Side-chain changes in an antibody Fv against TatB

The target is preprotein translocase subunit TatB from Thermodesulfobacteriota, possibly a single domain of it. Its site comprises a loop near the N terminus, the helix that follows, and a neighboring loop and helix.

Target sequence: MGILVDTRGLSCPQPVLMTLKELKKISGGEVAVLTDTDTSKENIIRAAQSQGWTVQKIQPDGKEYRITIVRS

Starting antibody: VH: QVQLVQSGAEVKKPGSSVKVSCKASGYTFTSSQISWVRQAPGQGLEYLGIIEPEFDYTNYNEKFKGRVTITADKSTSTAYMELSSLRSEDTAVYYCARSTSDDYGYLSAFDVWGQGTMVTVSS VL: DVVMTQSPLSLPVTLGQPASISCRSSQSLLKRRYKNSLYWFQQRPGQSPRRLIYKVSNRASGVPDRFSGSGSGTDFTLKISRVEAEDVGVYYCMQLSPDTHTFGQGTKLEIK

The predicted pose of the binder on its target:
């Protein structure tokens, strides 16, 4: 069971910062991130990659996204 | 007691760059964000971008992306805004302002402002 | 982009009388988790802006209770119940969205 970060409904830059704070707490594993705009999705992906994490998959659900982020 | 103190006025020629500093005191610098906003003479406020110093994460107003760079130095609790390829329409007062977030991730924007830095771009 | 439109742009008011400033957004500011992220700022002549109202209706610390904010969705209002001389200045609304922050054009309040 991975960690879930729900950023839906938040304004910039909070979706990214909330995600980064969670990624900082652990050295690796799986984190799922929920977001509700294309802009936040793109920014979360770039920020996670810049911190050495890999985006495993992106699951759309209407205008929302579930982003699975991993690091071994 | 929270205070943002900015660097002094600057006069620049077109095509050059300017770097304005914003020194924070009275709080833990890495616990909040610093935004930059400008105001041309006689005109309204215009958002430039934001930095979160803990992660060095920045977000910019798309209008200025490519010309604006926002940085932070945690050791001196100072944020910087650099604007390149200056034009006369960049003449403005540049402000820094603090934003915080609550436990639910909601932003509380611009609760403290710096005193402003006049940047004049002229030949 | 969300465009914020203020009216009036110029507001001459008799001392002691009420004043009302309108701010309209081009898109609804309703979201599930943040309730109309709409702010009001005051800029007195020669000074930096200061925050008056955050999240539509919450007064910032040190702001007199003669200032109040209201609205939802696309239409927001700042009211001053009794204008005082110190209220002279320019008032800006601002929205926060997932993408950016945008300000209204400003409303200049003057004592006539």
């Amino acid at each position: 069971m991975g960690i879930l970060v729900d950023t839906r409904g938040l304004s910039c830059p909070q979706p990214v910062l909330m995600t980064l704070k969670e990624l900082k707490k652990i050295s690796g594993g799986e984190v799922a991130v929920l977001t509700d705009t294309d802009t936040s999705k793109e920014n979360i992906i770039r920020a996670a990659q810049s911190q050495g994490w890999t985006v495993q998959k992106i699951q759309p659900d209407g205008k929302e996204y579930r982003i699975t982020i991993v690091r071994s | 007691q929270v205070q943002l103190v900015q660097s002094g006025a600057e006069v620049k020629k077109p095509g050059s760059s300017v770097k304005v500093s914003c020194k924070a005191s009275g709080y833990t610098f890495t616990s909040s964000q610093i935004s930059w906003v400008r105001q041309a003479p006689g005109q309204g406020l215009e958002y430039l971008g934001i930095i979160e110093p803990e992660f060095d994460y920045t977000n910019y107003n798309e209008k200025f992306k490519g010309r604006v760079t926002i940085t932070a130095d945690k050791s001196t609790s100072t944020a910087y805004m650099e604007l390149s390829s200056l034009r006369s329409e960049d003449t403005a007062v540049y402000y820094c302002a603090r934003s915080t977030s609550d436990d639910y991730g909601y932003l509380s924007a611009f609760d403290v402002w710096g005193q402003g830095t006049m940047v004049t771009v002229s030949s | 982009d969300v465009v914020m439109t203020q009216s009036p742009l110029s507001l001459p008011v008799t001392l002691g009388q009420p004043a009302s400033i309108s701010c309209r957004s081009s898109q609804s500011l309703l979201k599930r988790r943040y309730k109309n992220s709409l702010y009001w700022f005051q800029q007195r002549p020669g000074q930096s802006p200061r925050r008056l109202i955050y999240k539509v209706s919450n007064r910032a610390s040190g702001v007199p209770d003669r200032f109040s904010g209201s609205g939802s969705g696309t239409d927001f209002t700042l009211k001053i119940s009794r204008v005082e001389a110190e209220d002279v200045g320019v008032y800006y609304c601002m929205q926060l969205s997932p993408d950016t922050h945008t300000f209204g054009q400003g409303t200049k309040l003057e004592i006539k």

Everything said here about binding comes from computed structures, with no measurements behind it. Numbering runs sequentially along each chain. Antibody residues are marked heavy-chain or light-chain, and unmarked residues belong to the target. Each candidate is built on and compared with the template, the best design so far.

1. What follows from combining heavy-chain E52D with light-chain Y34D? The pair is predicted to strengthen binding, and both changes enter the template. Heavy-chain position 52 touches L17 with either acid. Light-chain Y34 lay against G9 and L10, whereas the aspartate keeps L10, pairs backbone to backbone with G9 and hydrogen-bonds to S11. The heavy-chain G105 backbone also gains a bond to Q14. A smaller residue may let the target loop approach more closely, but neither change can be credited alone.

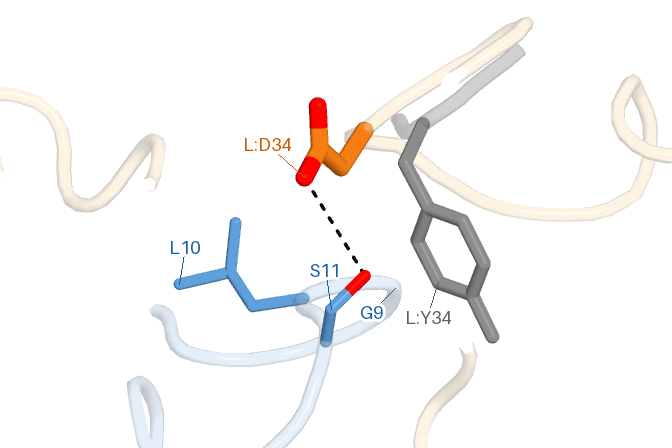
Light-chain Y34D beside target G9, L10 and S11, with the old side chain gray, the new one orange and target residues blue. The close-ups each come from a single predicted structure, whose polar contacts are dashed; some don't hold up in repeat predictions, and the text doesn't count them.

2. How does light-chain R33W fare? Predicted binding is weaker, so the template stands. The arginine formed a salt bridge with D6, hydrogen-bonded to the backbones of D6 and G9, and rested against G9 and L10. Tryptophan merely touches G9. A rigid, uncharged ring seems a poor substitute for a flexible cation beside this acid-bearing loop.

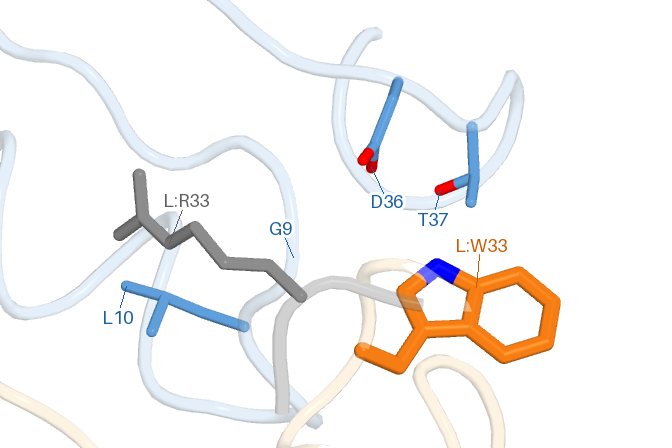
Light-chain R33W near target G9, L10, D36 and T37, with the old binder laid onto the new pose.

3. What does heavy-chain I50D do? Predicted binding is about the same, and the change is set aside. Aspartate contacts P13 as isoleucine did. Elsewhere, hydrogen bonds appear from heavy-chain Q33 to Q14 and from light-chain H101 to the C12 backbone. These may offset the cost of placing a charge against a nonpolar proline ring.

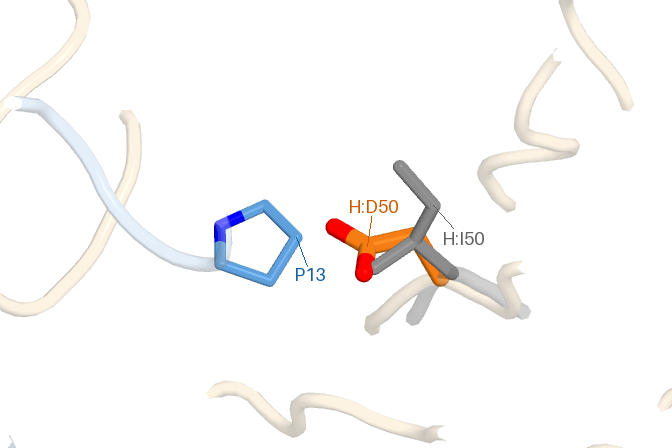
Heavy-chain I50D next to target P13.

4. What is the effect of light-chain D34G? This candidate is predicted to bind about as well as the template, which stays in place. Glycine gives up steady contact with G9, L10 and S11, and light-chain R33 lets go of G9 and L10. Light-chain R32 gains a possibly compensating salt bridge to E64, though it also meets the like-charged R8. The aspartate thus appears dispensable, so the gain in candidate 1 may owe more to removing the tyrosine or to the heavy-chain change.

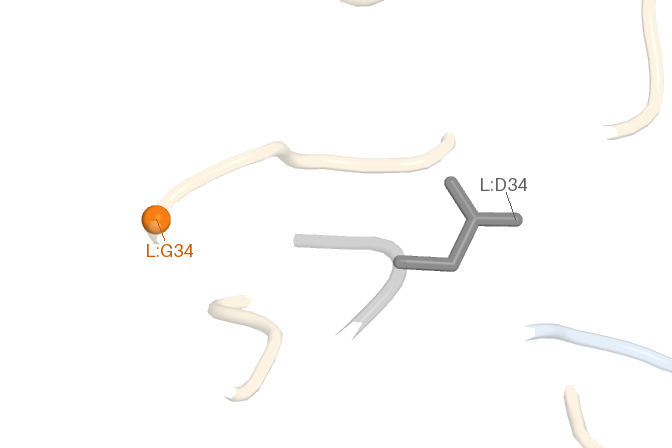
Light-chain D34G, with the old binder laid onto the new pose and no target residue close enough to draw.

5. How do heavy-chain Y57M and light-chain R33V perform together? They are predicted to diminish binding greatly, and neither is kept. The tyrosine covered P13, V16 and L17, while the arginine held D6, G9 and L10. The candidate cannot be placed reliably on the target, so its new contacts are unknown. Disturbing the grip on helix and loop at once is a plausible cause.

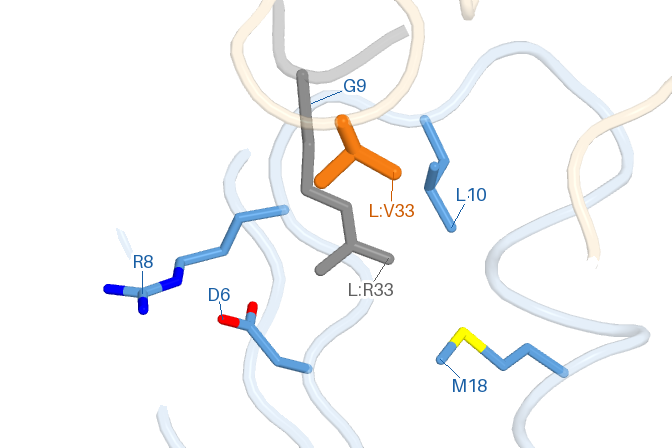
Light-chain R33V near target D6, R8, G9, L10 and M18, with the variant laid onto the earlier design's pose.

6. What happens with heavy-chain F55L? Predicted binding holds roughly level, and the template keeps phenylalanine. Leucine retains the ring's contacts with L20, K21 and K24 and adds L17. Heavy-chain Y57 also reaches L20, and light-chain D99 hydrogen-bonds to T37. This helix face, made of leucines and the hydrocarbon stems of lysines, apparently accepts an aliphatic partner as readily as an aromatic one.

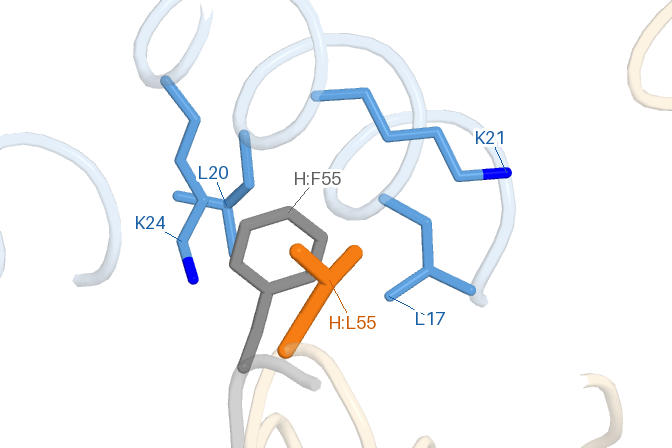
Heavy-chain F55L among target L17, L20, K21 and K24.

7. What comes of pairing heavy-chain F55Y with light-chain D99Y? The candidate is predicted to bind worse and is dropped. Heavy-chain Y55 keeps L20, K21 and K24 and adds L17. Light-chain D99 only grazed C12, whereas its replacement leans on T39. These contacts do not explain the loss, and this pair alone cannot show which change is responsible.

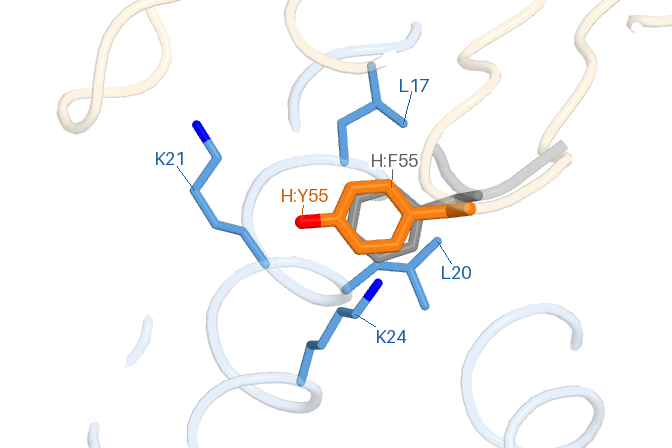
Heavy-chain F55Y with target L17, L20, K21 and K24.

8. How does heavy-chain G105R compare? It is predicted to boost binding and joins the template. The position's backbone hydrogen bond to Q14 persists, and the gains lie elsewhere: the heavy-chain Y104 backbone bonds to Q14, heavy-chain D103 meets K21, and heavy-chain F55 meets L17. Light-chain R33 loses its L10 contact. Replacing a flexible glycine may steady CDR-H3 in a shape that fits the target helix.

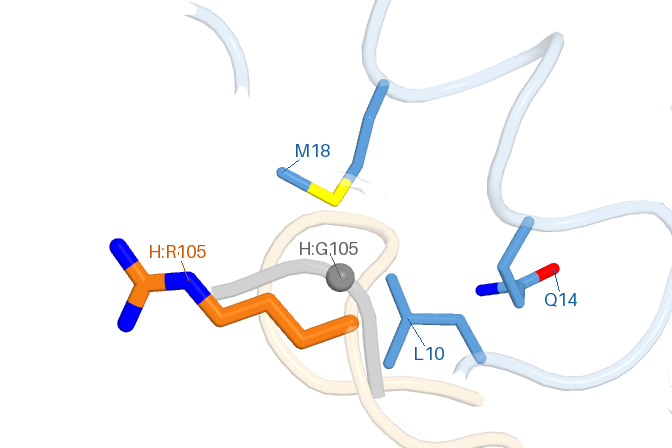
Heavy-chain G105R beside target L10, Q14 and M18.

9. What does heavy-chain R105K bring? Predicted binding is essentially unchanged, so arginine stays. Lysine preserves the backbone bond to Q14 and adds a contact with M18. Either long, positive side chain serves, which fits the idea that loop shape matters more here than arginine's particular tip.

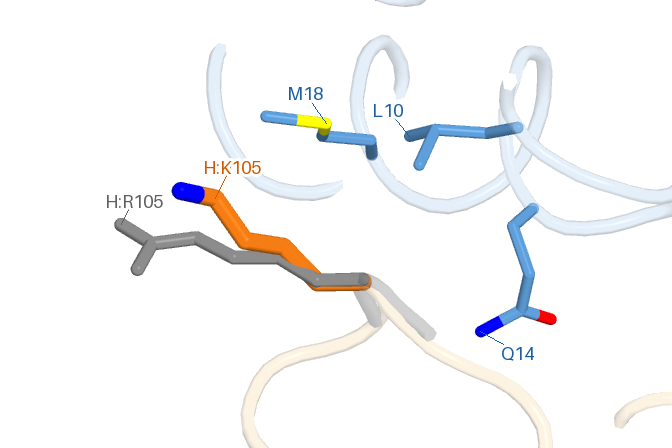
Heavy-chain R105K beside target L10, Q14 and M18.

10. Where does light-chain S97G lead? Predicted binding is stronger, and the change is carried forward. Both residues make a backbone-to-backbone hydrogen bond with C12. Around the glycine, light-chain R32 now bonds to S11, light-chain R33 regains L10, and light-chain D99 touches T39. Removing the side chain may give the light-chain loops the room or flexibility to settle onto the target.

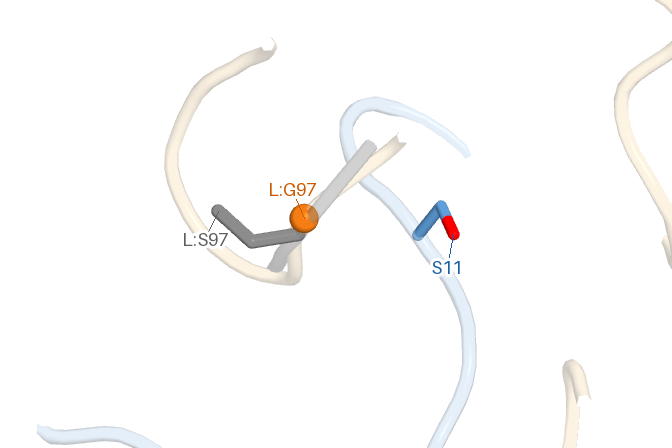
Light-chain S97G next to target S11.

11. What does heavy-chain F55Y do by itself? It leaves predicted binding about where it was and is not adopted. Both rings cover L17, L20, K21 and K24, although the salt bridge from heavy-chain E54 to K24 disappears. Tolerance of the hydroxyl points toward light-chain D99Y as the liability in candidate 7, with the caveat that the template has since changed.

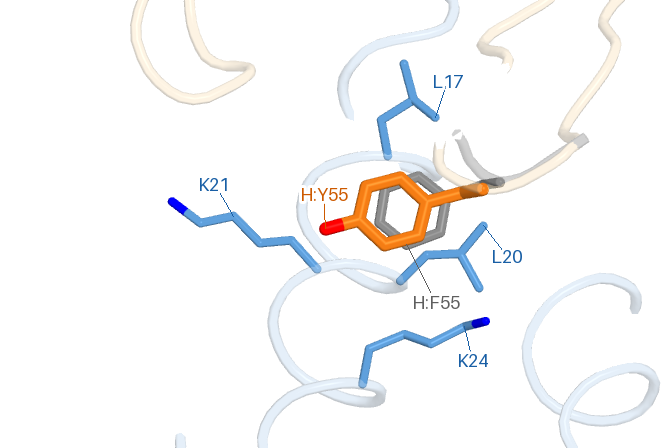
Heavy-chain F55Y among target L17, L20, K21 and K24.

12. How does the design respond to light-chain D99N? It is predicted to bind about equally well, and aspartate remains. The acid hydrogen-bonded to T37 and touched both T37 and T39, while the amide bonds to and touches T39 alone. Threonine hydroxyls can partner either group, so the negative charge appears unnecessary.

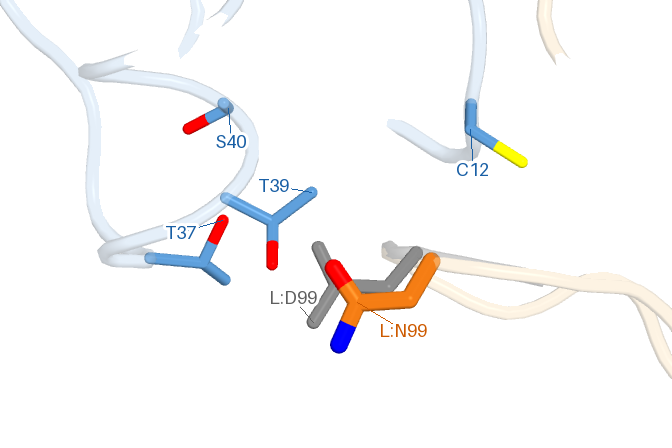
Light-chain D99N near target C12, T37, T39 and S40.

13. What results from heavy-chain Y106G together with heavy-chain L107S? The changes are predicted to weaken binding and are discarded. Tyrosine rested on L10 and leucine on Q14, but neither small replacement keeps a lasting contact. Heavy-chain S101 also loses its bond to Q14, and heavy-chain D103 its packing and salt bridge with K21. New bonds to S11 from light-chain D34 and light-chain L96 evidently fall short of compensating. One or both bulky residues probably brace CDR-H3 as well as covering the target.

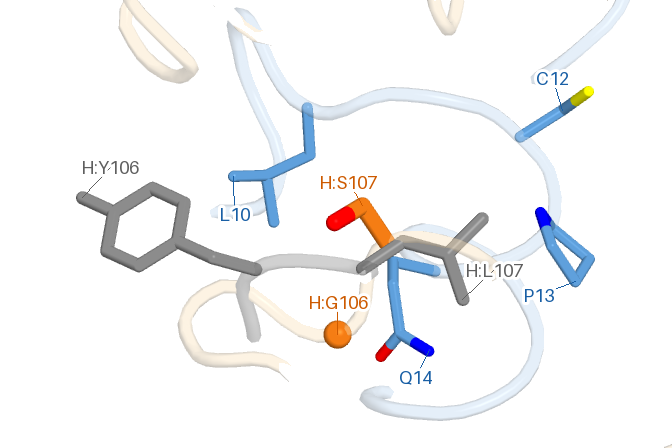
Heavy-chain Y106G and L107S with target L10, C12, P13 and Q14.

14. What about heavy-chain S101Y with light-chain R32K? Predicted binding is far weaker, and the template is retained. Tyrosine presses on Q14 and L17 in place of serine's hydrogen bond to Q14. Lysine abandons arginine's bonds to G9 and S11, bridging to E64 close to the positive R8. Despite some new light-chain contacts along the target loop, heavy-chain Y57 leaves P13 and heavy-chain D103 leaves K21. Crowding at the helix and lost hydrogen bonds may both contribute, in unknown shares.

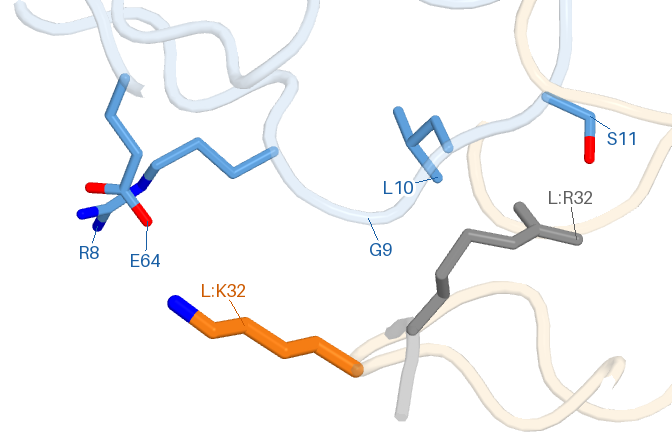
Light-chain R32K near target R8, G9, L10, S11 and E64.

15. What is the outcome of heavy-chain N59F? Predicted binding is much the same, and asparagine stays. Phenylalanine keeps the C12 contact and extends to P13, but the hydrogen bonds from light-chain R32 to S11 and from light-chain D99 to T37 are lost. The added nonpolar contact and the polar losses may roughly cancel.

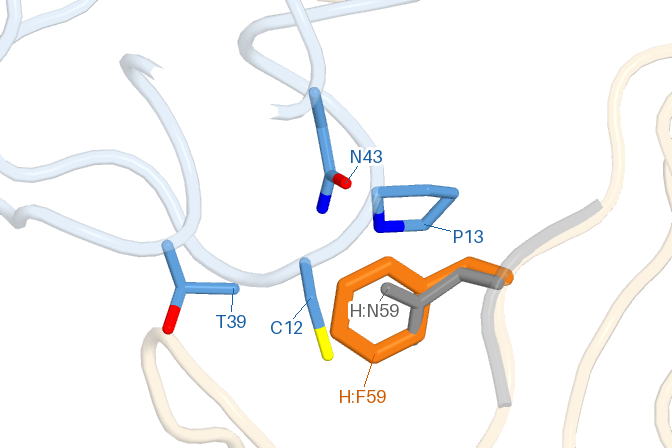
Heavy-chain N59F near target C12, P13, T39 and N43.

The best design overall is candidate 10, which carries heavy-chain E52D and G105R with light-chain Y34D and S97G. It is predicted to bind far better than the starting antibody, and its interface is modelled with confidence.

Final antibody: VH: QVQLVQSGAEVKKPGSSVKVSCKASGYTFTSSQISWVRQAPGQGLEYLGIIDPEFDYTNYNEKFKGRVTITADKSTSTAYMELSSLRSEDTAVYYCARSTSDDYRYLSAFDVWGQGTMVTVSS VL: DVVMTQSPLSLPVTLGQPASISCRSSQSLLKRRDKNSLYWFQQRPGQSPRRLIYKVSNRASGVPDRFSGSGSGTDFTLKISRVEAEDVGVYYCMQLGPDTHTFGQGTKLEIK

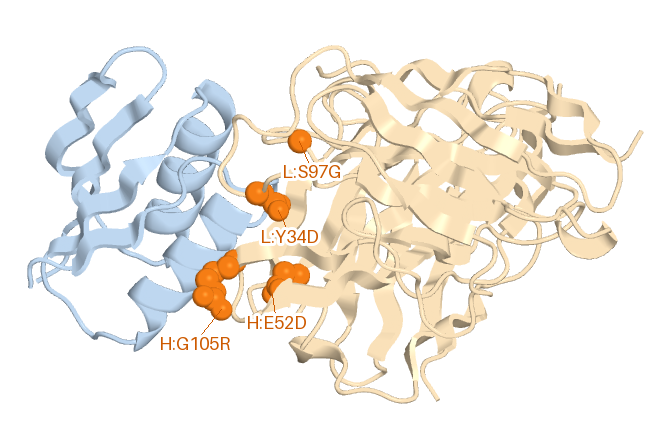
The whole final complex, with the target pale blue, the binder pale orange and side chains that differ from the start as orange spheres.

Along the target helix, the predictions favor nonpolar cover with polar anchors. Heavy-chain Y57 spans P13, V16 and L17, while heavy-chain position 55 covers L17, L20, K21 and K24 with phenylalanine, leucine or tyrosine. The acids heavy-chain E54 and D103 pair with K24 and K21, respectively. Around Q14, the favored set is a small hydrogen-bonding serine at heavy-chain 101, arginine or lysine at heavy-chain 105, and bulky residues at heavy-chain 106 and 107.

Along the target loop from D6 to C12, the predictions favor close hydrogen bonding, much of it to the backbone. That means arginines at light-chain 32 and 33, a small residue at light-chain 34 and glycine at light-chain 97, with aspartate or asparagine at light-chain 99 facing the nearby threonines. They disfavor tryptophan at light-chain 33. On the less direct evidence of paired changes, they also argue against tyrosine at light-chain 34, light-chain 99 or heavy-chain 101, replacing heavy-chain Y57 or light-chain R32, and shrinking heavy-chain Y106 and L107 together.